Substitutions in a minibinder against the UPF0102 protein mma_0204

The target is mma_0204, a UPF0102 family protein from Janthinobacterium sp.

Target sequence: MRLPAFLRPRTAKQLAGQAGEDQALIYLQQQGLQLLERNFRCKGGEIDLLMQDGKALVFVEVRMRSEKKFGGAAASIGTAKQKRLIIAAQIYLQRYSMPPPCRFDVIAFDDKEMTWLKNAIEA

The binder is a 91-residue minibinder with this starting sequence: METEEERERRRYRVRQFRFMFRLVVKNFPAFSPEDQLEFLYLNRKDMRRLLRNPEAYEEFVAPLSEREREVFEKQLEIFKEQGLAEPDDDD

Predicted structure:
């Protein structure tokens, strides 16, 4: 009998991505942020980590590697990825009658180095 | 006539909507038509508030650069052409 998909081992790529996301979460929690939700998905978008920092909602994108992108992981959040994160955030915010303050952060991994970029998505 | 509390809530909503607008203003012209419409639909209540209240509209546009205003005017054009200016049951 073949195991259901949710019981099968994940691929090495999936495990590496989750390990980086787990590391980012632990780091952000050590900085005083509270986790609200992981891996929020909707039509047109997704949010890796949704955190609370005081009164602010923090929408976090975790980038594992970006050598194929201009300027490394930190500089590589592009138009398509930015759009998906913003759409997902707007959908999430509909649950509030008065939307709280919010910001968009990036946790970027280049090899073993992790960088936290606050307010990484600005006009 | 607007109460003081209503005015403060209006100003906050205008600032929050302008923040969200500014996040996409550079890239919005490059969105596909489908993504442009999705963004405008998600923001329809804020857009309608601006259209119904001249003071809110002026507060929203006053800090915008010429380039930002051009993008916003394109957004309004699409918003009206797609029939989003009229409220529906989801409002």

The site on the target comprises a helical stretch from Thr79 to Gln94, a loop from Ser97 to Pro101, the strand residues Cys102 and Phe104, and the tail from Ile121 to Ala123. The binder meets it with its first two helices and the loop between them. Each candidate is made from, and compared with, the best design so far, called the working design. All structures and changes in binding described here are computed, not measured.

The first candidate is Val25Ala, in the binder's first helix, where the valine only grazes target Ala123. Predicted affinity after the substitution is essentially unchanged, and the working design keeps its valine. The alanine makes no lasting contact, which suggests that the original touch contributes little.

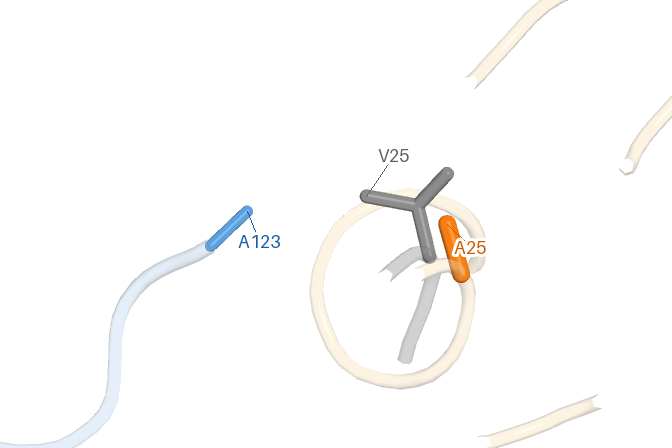
Val25Ala beside target Ala123, with the old side chain in gray, the new one in orange and the target residue in blue. Only one of the repeated predictions is pictured each time, with dashes for its possible hydrogen bonds; the discussion ignores those that don't recur across predictions.

Arg22Tyr changes a first-helix arginine that rests against target Ala123. What follows is a predicted impairment of binding, so the arginine stays. The tyrosine rests against the same target residue, and the contacts alone do not explain the loss.

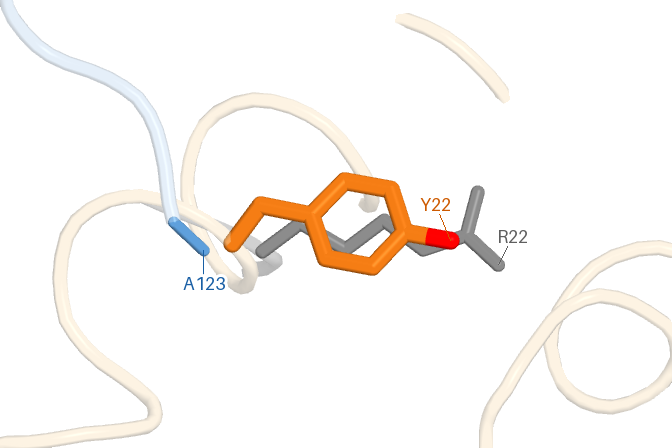
Arg22Tyr, shown with target Ala123.

Arg13Ala shortens a first-helix side chain that hydrogen bonds to the backbone of target Ser97 and lies against target Met98. In the prediction, this form performs far worse than the working design and is set aside. Alanine keeps neither interaction. Arginine probably suits this loop because its long stem can cover the methionine while its tip donates a hydrogen bond to the backbone.

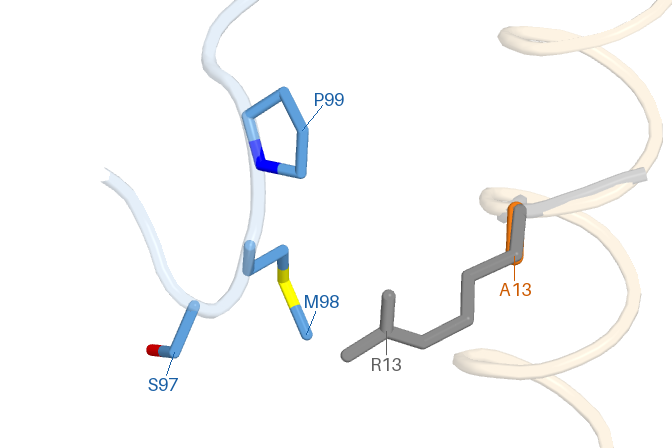
Arg13Ala, shown with target Ser97, Met98 and Pro99.

Leu23Val alters a first-helix residue that sits against target Phe104 and Ile121 and has a backbone hydrogen bond with target Gln82. The variant is expected to bind about as strongly as the working design, which retains leucine. Valine touches target Ile86 and Phe104, and binder Asn27 gains a hydrogen bond to target Gln82. In this setting the new contacts may offset the shorter reach.

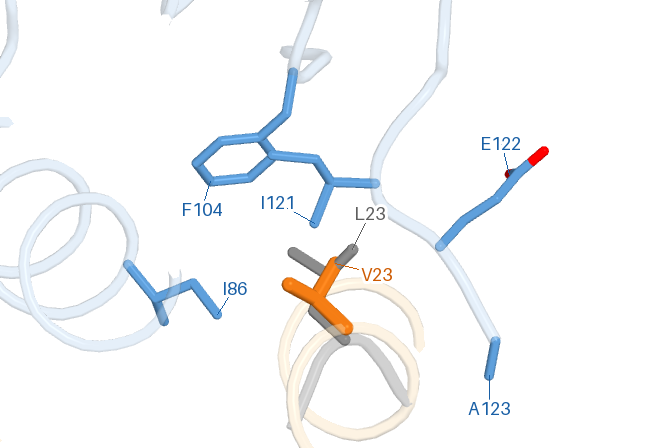
Leu23Val among target Ile86, Phe104, Ile121, Glu122 and Ala123.

Val24Leu lengthens the next residue of that helix, which contacts target Ile86. The variant is modelled as associating less readily than the working design and is not kept. Leucine finds no stable partner, although binder Phe19 and Leu23 now reach target Ala123 and binder Lys26 hydrogen bonds to the backbone of target Glu122. The larger side chain may fit poorly beside the target helix and shift the binder toward the tail.

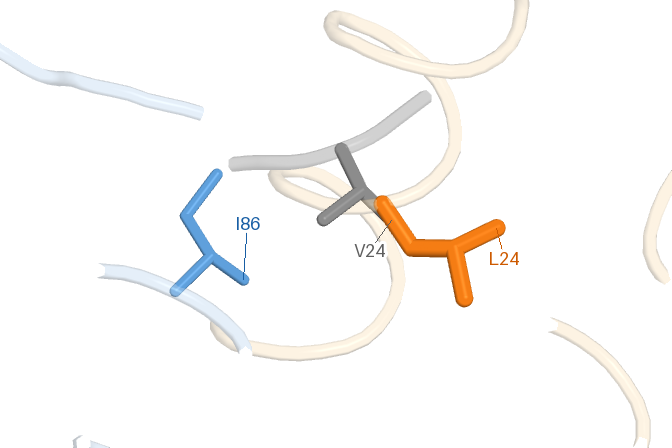
Val24Leu, shown with target Ile86.

Met20Phe replaces a first-helix methionine that leans on target Gln90. Predicted affinity improves, and the substitution enters the working design. The ring contacts target Ala89, Gln90, Leu93, Cys102 and Phe104, apparently filling a largely hydrophobic hollow between helix and strand. Elsewhere, binder Tyr12 gains a hydrogen bond to the backbone of target Pro100 and binder Leu23 reaches target Ala123, while binder Phe19 and Val24 leave target Cys102 and Ile86, respectively.

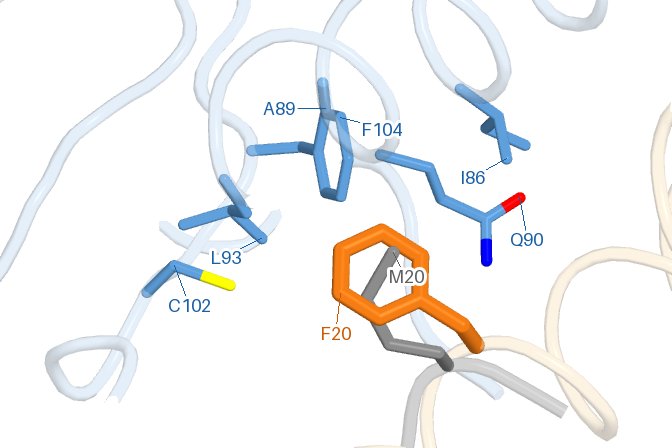
Met20Phe among target Ile86, Ala89, Gln90, Leu93, Cys102 and Phe104.

Phe20Arg exchanges that ring, seated between the target's helix and strand, for a charged side chain. The computed result is a large impairment of binding, and phenylalanine stays. The complex cannot be modelled reliably, so no new contacts can be assigned. A plausible cause is the cost of burying a charge among nonpolar residues.

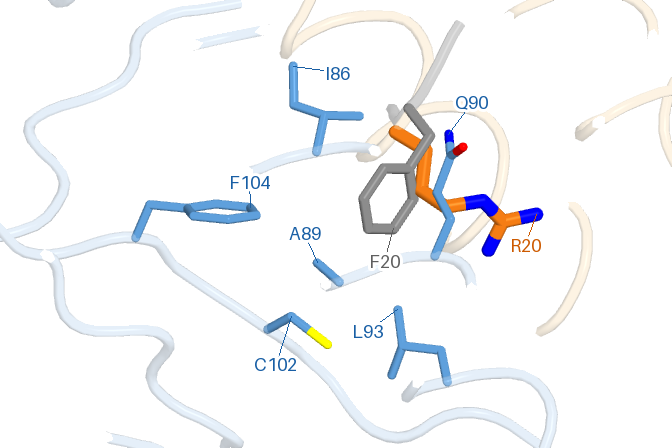
Phe20Arg, shown with target Ile86, Ala89, Gln90, Leu93, Cys102 and Phe104.

Arg13Phe puts a ring in place of the binder arginine that engages target Ser97 and Met98. This form is predicted to perform far worse than the working design and is dropped. Phenylalanine holds no contact here, even as binder Phe19, Asn27 and Phe39 pick up target Cys102, Thr79 and Ile87, respectively. Together with the alanine result, this suggests that bulk cannot stand in for arginine's reach and hydrogen bonding.

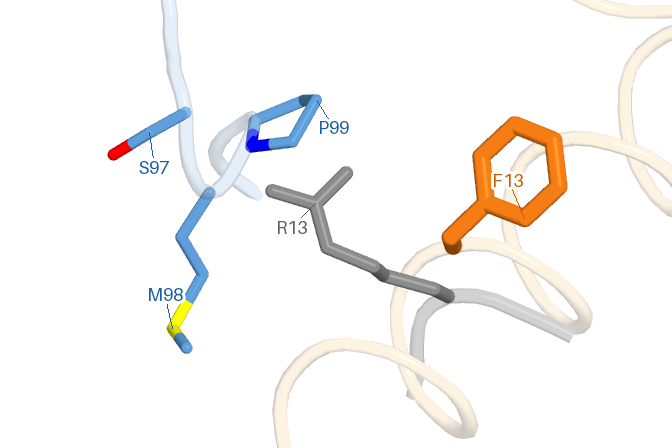
Arg13Phe beside target Ser97, Met98 and Pro99.

Phe31His falls in the loop between the binder's first two helices, where phenylalanine lies against target Lys83. The variant is expected to bind less strongly, so the working design stands. Histidine makes no persistent contact; binder Tyr12 also loses its bond to target Pro100, and binder Phe20 leaves target Cys102. The smaller, more polar ring is probably a poorer cover for the lysine's hydrocarbon stem.

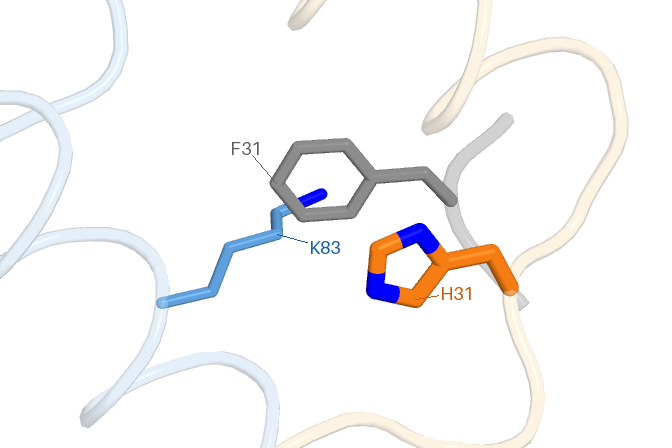
Phe31His, shown with target Lys83.

Asp35Ala replaces an aspartate in the binder's second helix that touches target Lys83 and forms a salt bridge with it. In the model, the variant associates far less readily than the working design, and it is discarded. Alanine only brushes the lysine. Binder Phe19 regains target Cys102 and binder Leu23 loses target Ala123, but the missing charge pair is the likeliest cause.

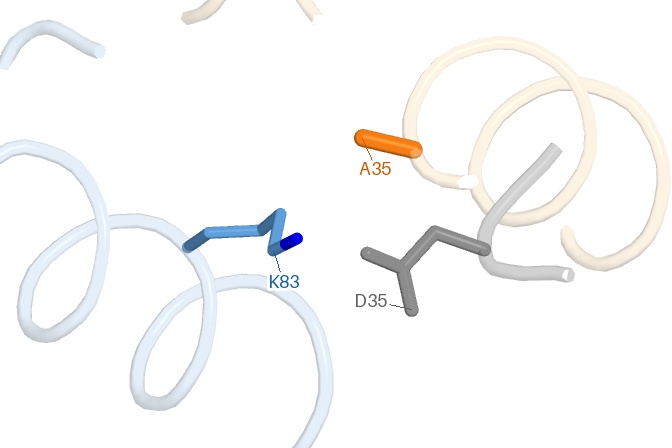
Asp35Ala beside target Lys83.

Asp46Asn neutralizes a second-helix residue that has no regular contact with the target. Computed affinity after this substitution is improved, and it joins Met20Phe in the working design. Asparagine does not engage the target either. Binder Val24 and Asn27 gain contact with target Ile86 and Thr79, respectively, while binder Phe20 loses target Ala89. These shifts give no clear explanation, though an indirect effect of charge is possible.

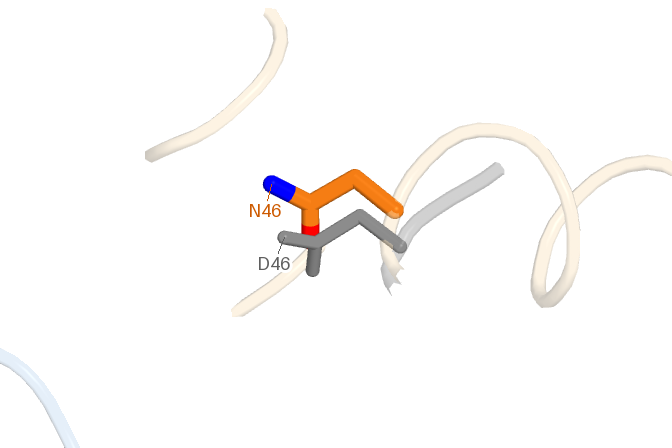
Asp46Asn, with no target residue near enough to be drawn.

Gln16Met changes a first-helix glutamine that rests on target Pro99 and hydrogen bonds to the backbone of target Pro100. No net effect on binding is predicted, and glutamine stays. Methionine keeps the Pro99 contact but loses the bond. Binder Lys26 and Asn27 gain hydrogen bonds to target Glu122 and Gln82, and binder Phe20 regains target Ala89, while binder Val24, Asn27 and Phe39 lose packing along the target helix. The gains and losses may cancel.

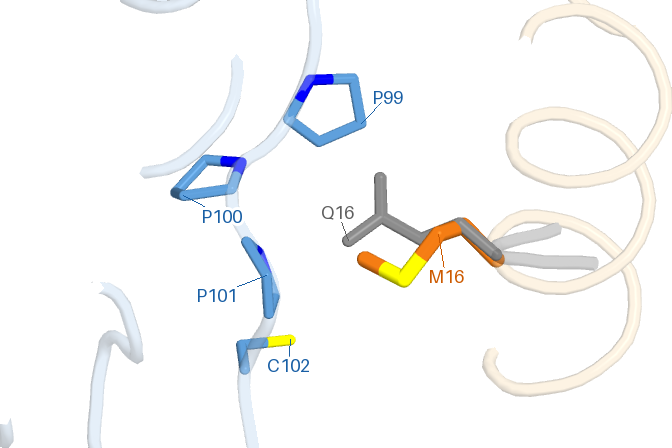
Gln16Met beside target Pro99, Pro100, Pro101 and Cys102.

Phe20Ala removes the binder ring that currently contacts target Ile86, Gln90, Leu93, Cys102 and Phe104. The alanine form is computed to perform far worse than the working design and is not carried forward. No dependable arrangement of the complex emerges. Presumably a methyl group leaves the hollow mostly empty.

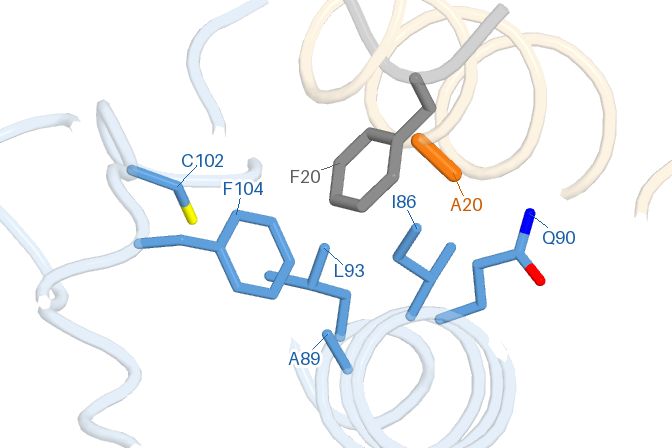
Phe20Ala, shown with target Ile86, Ala89, Gln90, Leu93, Cys102 and Phe104.

Phe20Leu puts a branched aliphatic side chain in place of the same ring between the target's helix and strand. The variant is expected to bind far less strongly, and phenylalanine is retained. Leucine touches target Gln90 and Leu93 but not the strand, and binder Gln16 slips off target Pro99. Hydrophobic character alone seems insufficient without the size and shape to span the hollow.

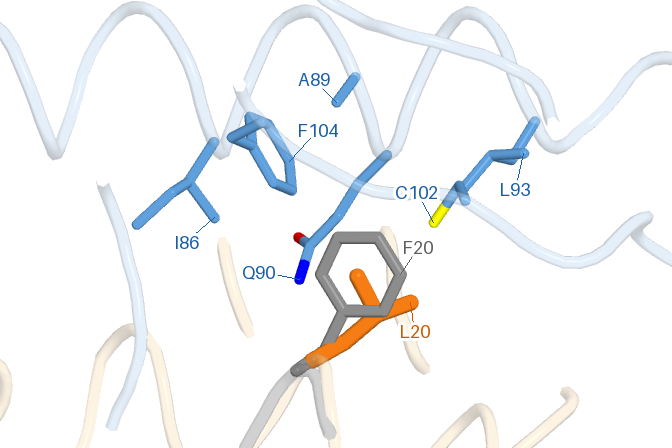
Phe20Leu among target Ile86, Ala89, Gln90, Leu93, Cys102 and Phe104.

Leu23Val comes up again, now with the binder leucine against target Ile86, Phe104, Ile121 and Glu122. The variant is predicted to associate far less readily than the working design, so leucine stays. Valine keeps target Ile86 and Phe104 but misses the tail, and binder Asn27 again bonds to target Gln82. The same substitution is neutral in the starting design, so leucine's reach may matter more with Met20Phe and Asp46Asn present, although the contacts do not fully explain the difference.

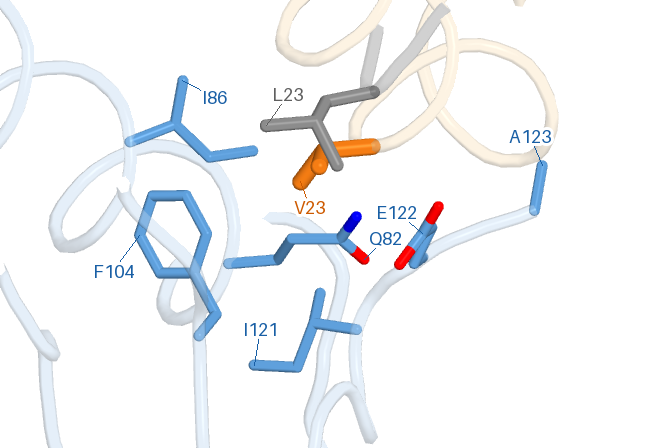
Leu23Val, shown with target Gln82, Ile86, Phe104, Ile121, Glu122 and Ala123.

Pro29Asp replaces a proline near the end of the binder's first helix that has no sustained target contact. Predicted affinity is greatly improved, and the working design takes on the substitution. Aspartate likewise makes no lasting contact. Nearby, however, binder Lys26 hydrogen bonds to the backbone of target Glu122 and binder Asn27 to target Gln82; binder Phe20 regains target Ala89, and binder Val24 leaves target Ile86. Removing proline may let the helix end settle more favorably, though the added charge could also contribute.

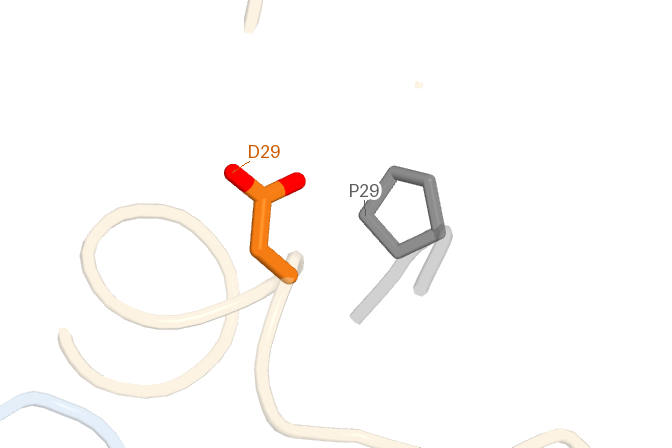
Pro29Asp, with the old binder laid onto the new pose and no target residue near enough to be drawn.

Phe20Trp enlarges the binder ring that touches target Ala89, Gln90, Leu93, Cys102 and Phe104. What follows for modelled binding is no net effect, and phenylalanine remains. Tryptophan keeps those partners and adds target Phe59 and Ile86, while binder Lys26 settles against target Glu122. However, binder Tyr12 and Gln16 lose their hydrogen bonds to the backbone of target Pro100, and binder Phe19 leaves target Phe104. The extra burial seems to be paid for by these losses.

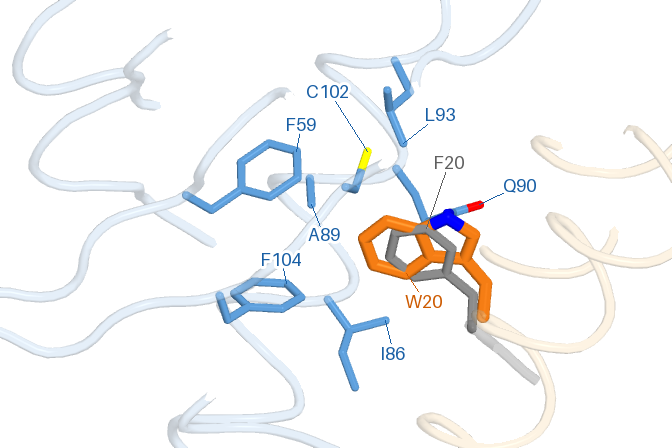
Phe20Trp among target Phe59, Ile86, Ala89, Gln90, Leu93, Cys102 and Phe104.

The best design overall carries Met20Phe, Pro29Asp and Asp46Asn. It is predicted to bind far better than the starting design, and its interface is modelled with confidence.

Final sequence: METEEERERRRYRVRQFRFFFRLVVKNFDAFSPEDQLEFLYLNRKNMRRLLRNPEAYEEFVAPLSEREREVFEKQLEIFKEQGLAEPDDDD

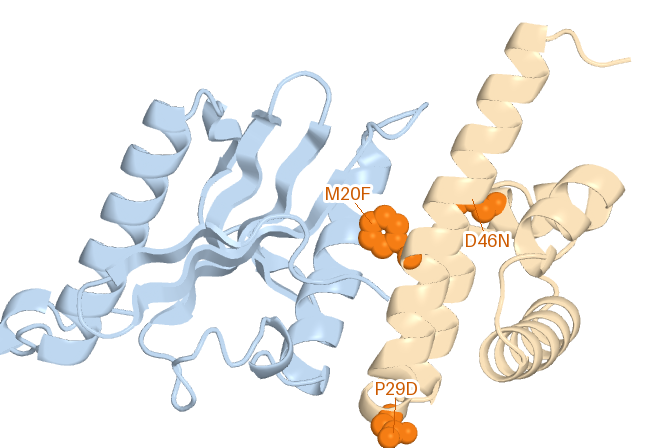
The whole final complex, with the target in pale blue, the binder in pale orange and the side chains that differ from the start as orange spheres.

The predictions favor a binder with a large aromatic side chain at position 20, spanning from target Gln90 and Leu93 to target Cys102 and Phe104. Phenylalanine and tryptophan serve about equally, methionine less well, and leucine, alanine and arginine very poorly. Around this anchor they favor binder Arg13 against target Ser97 and Met98, and the acidic binder Asp35 together with the nonpolar ring of binder Phe31 against target Lys83. Binder position 23 is best left as a leucine that reaches the target's tail, position 24 as a compact valine, and position 22 as arginine rather than tyrosine.

The binder tolerates methionine at position 16 and alanine at position 25. Outside the direct contacts, the predictions prefer aspartate to proline at binder position 29 and asparagine to aspartate at position 46. The main things to avoid are underfilling the hydrophobic hollow or placing a charge in it, shortening binder Leu23 in the improved design, and giving up either the arginine's hold on the target loop or the salt bridge to target Lys83.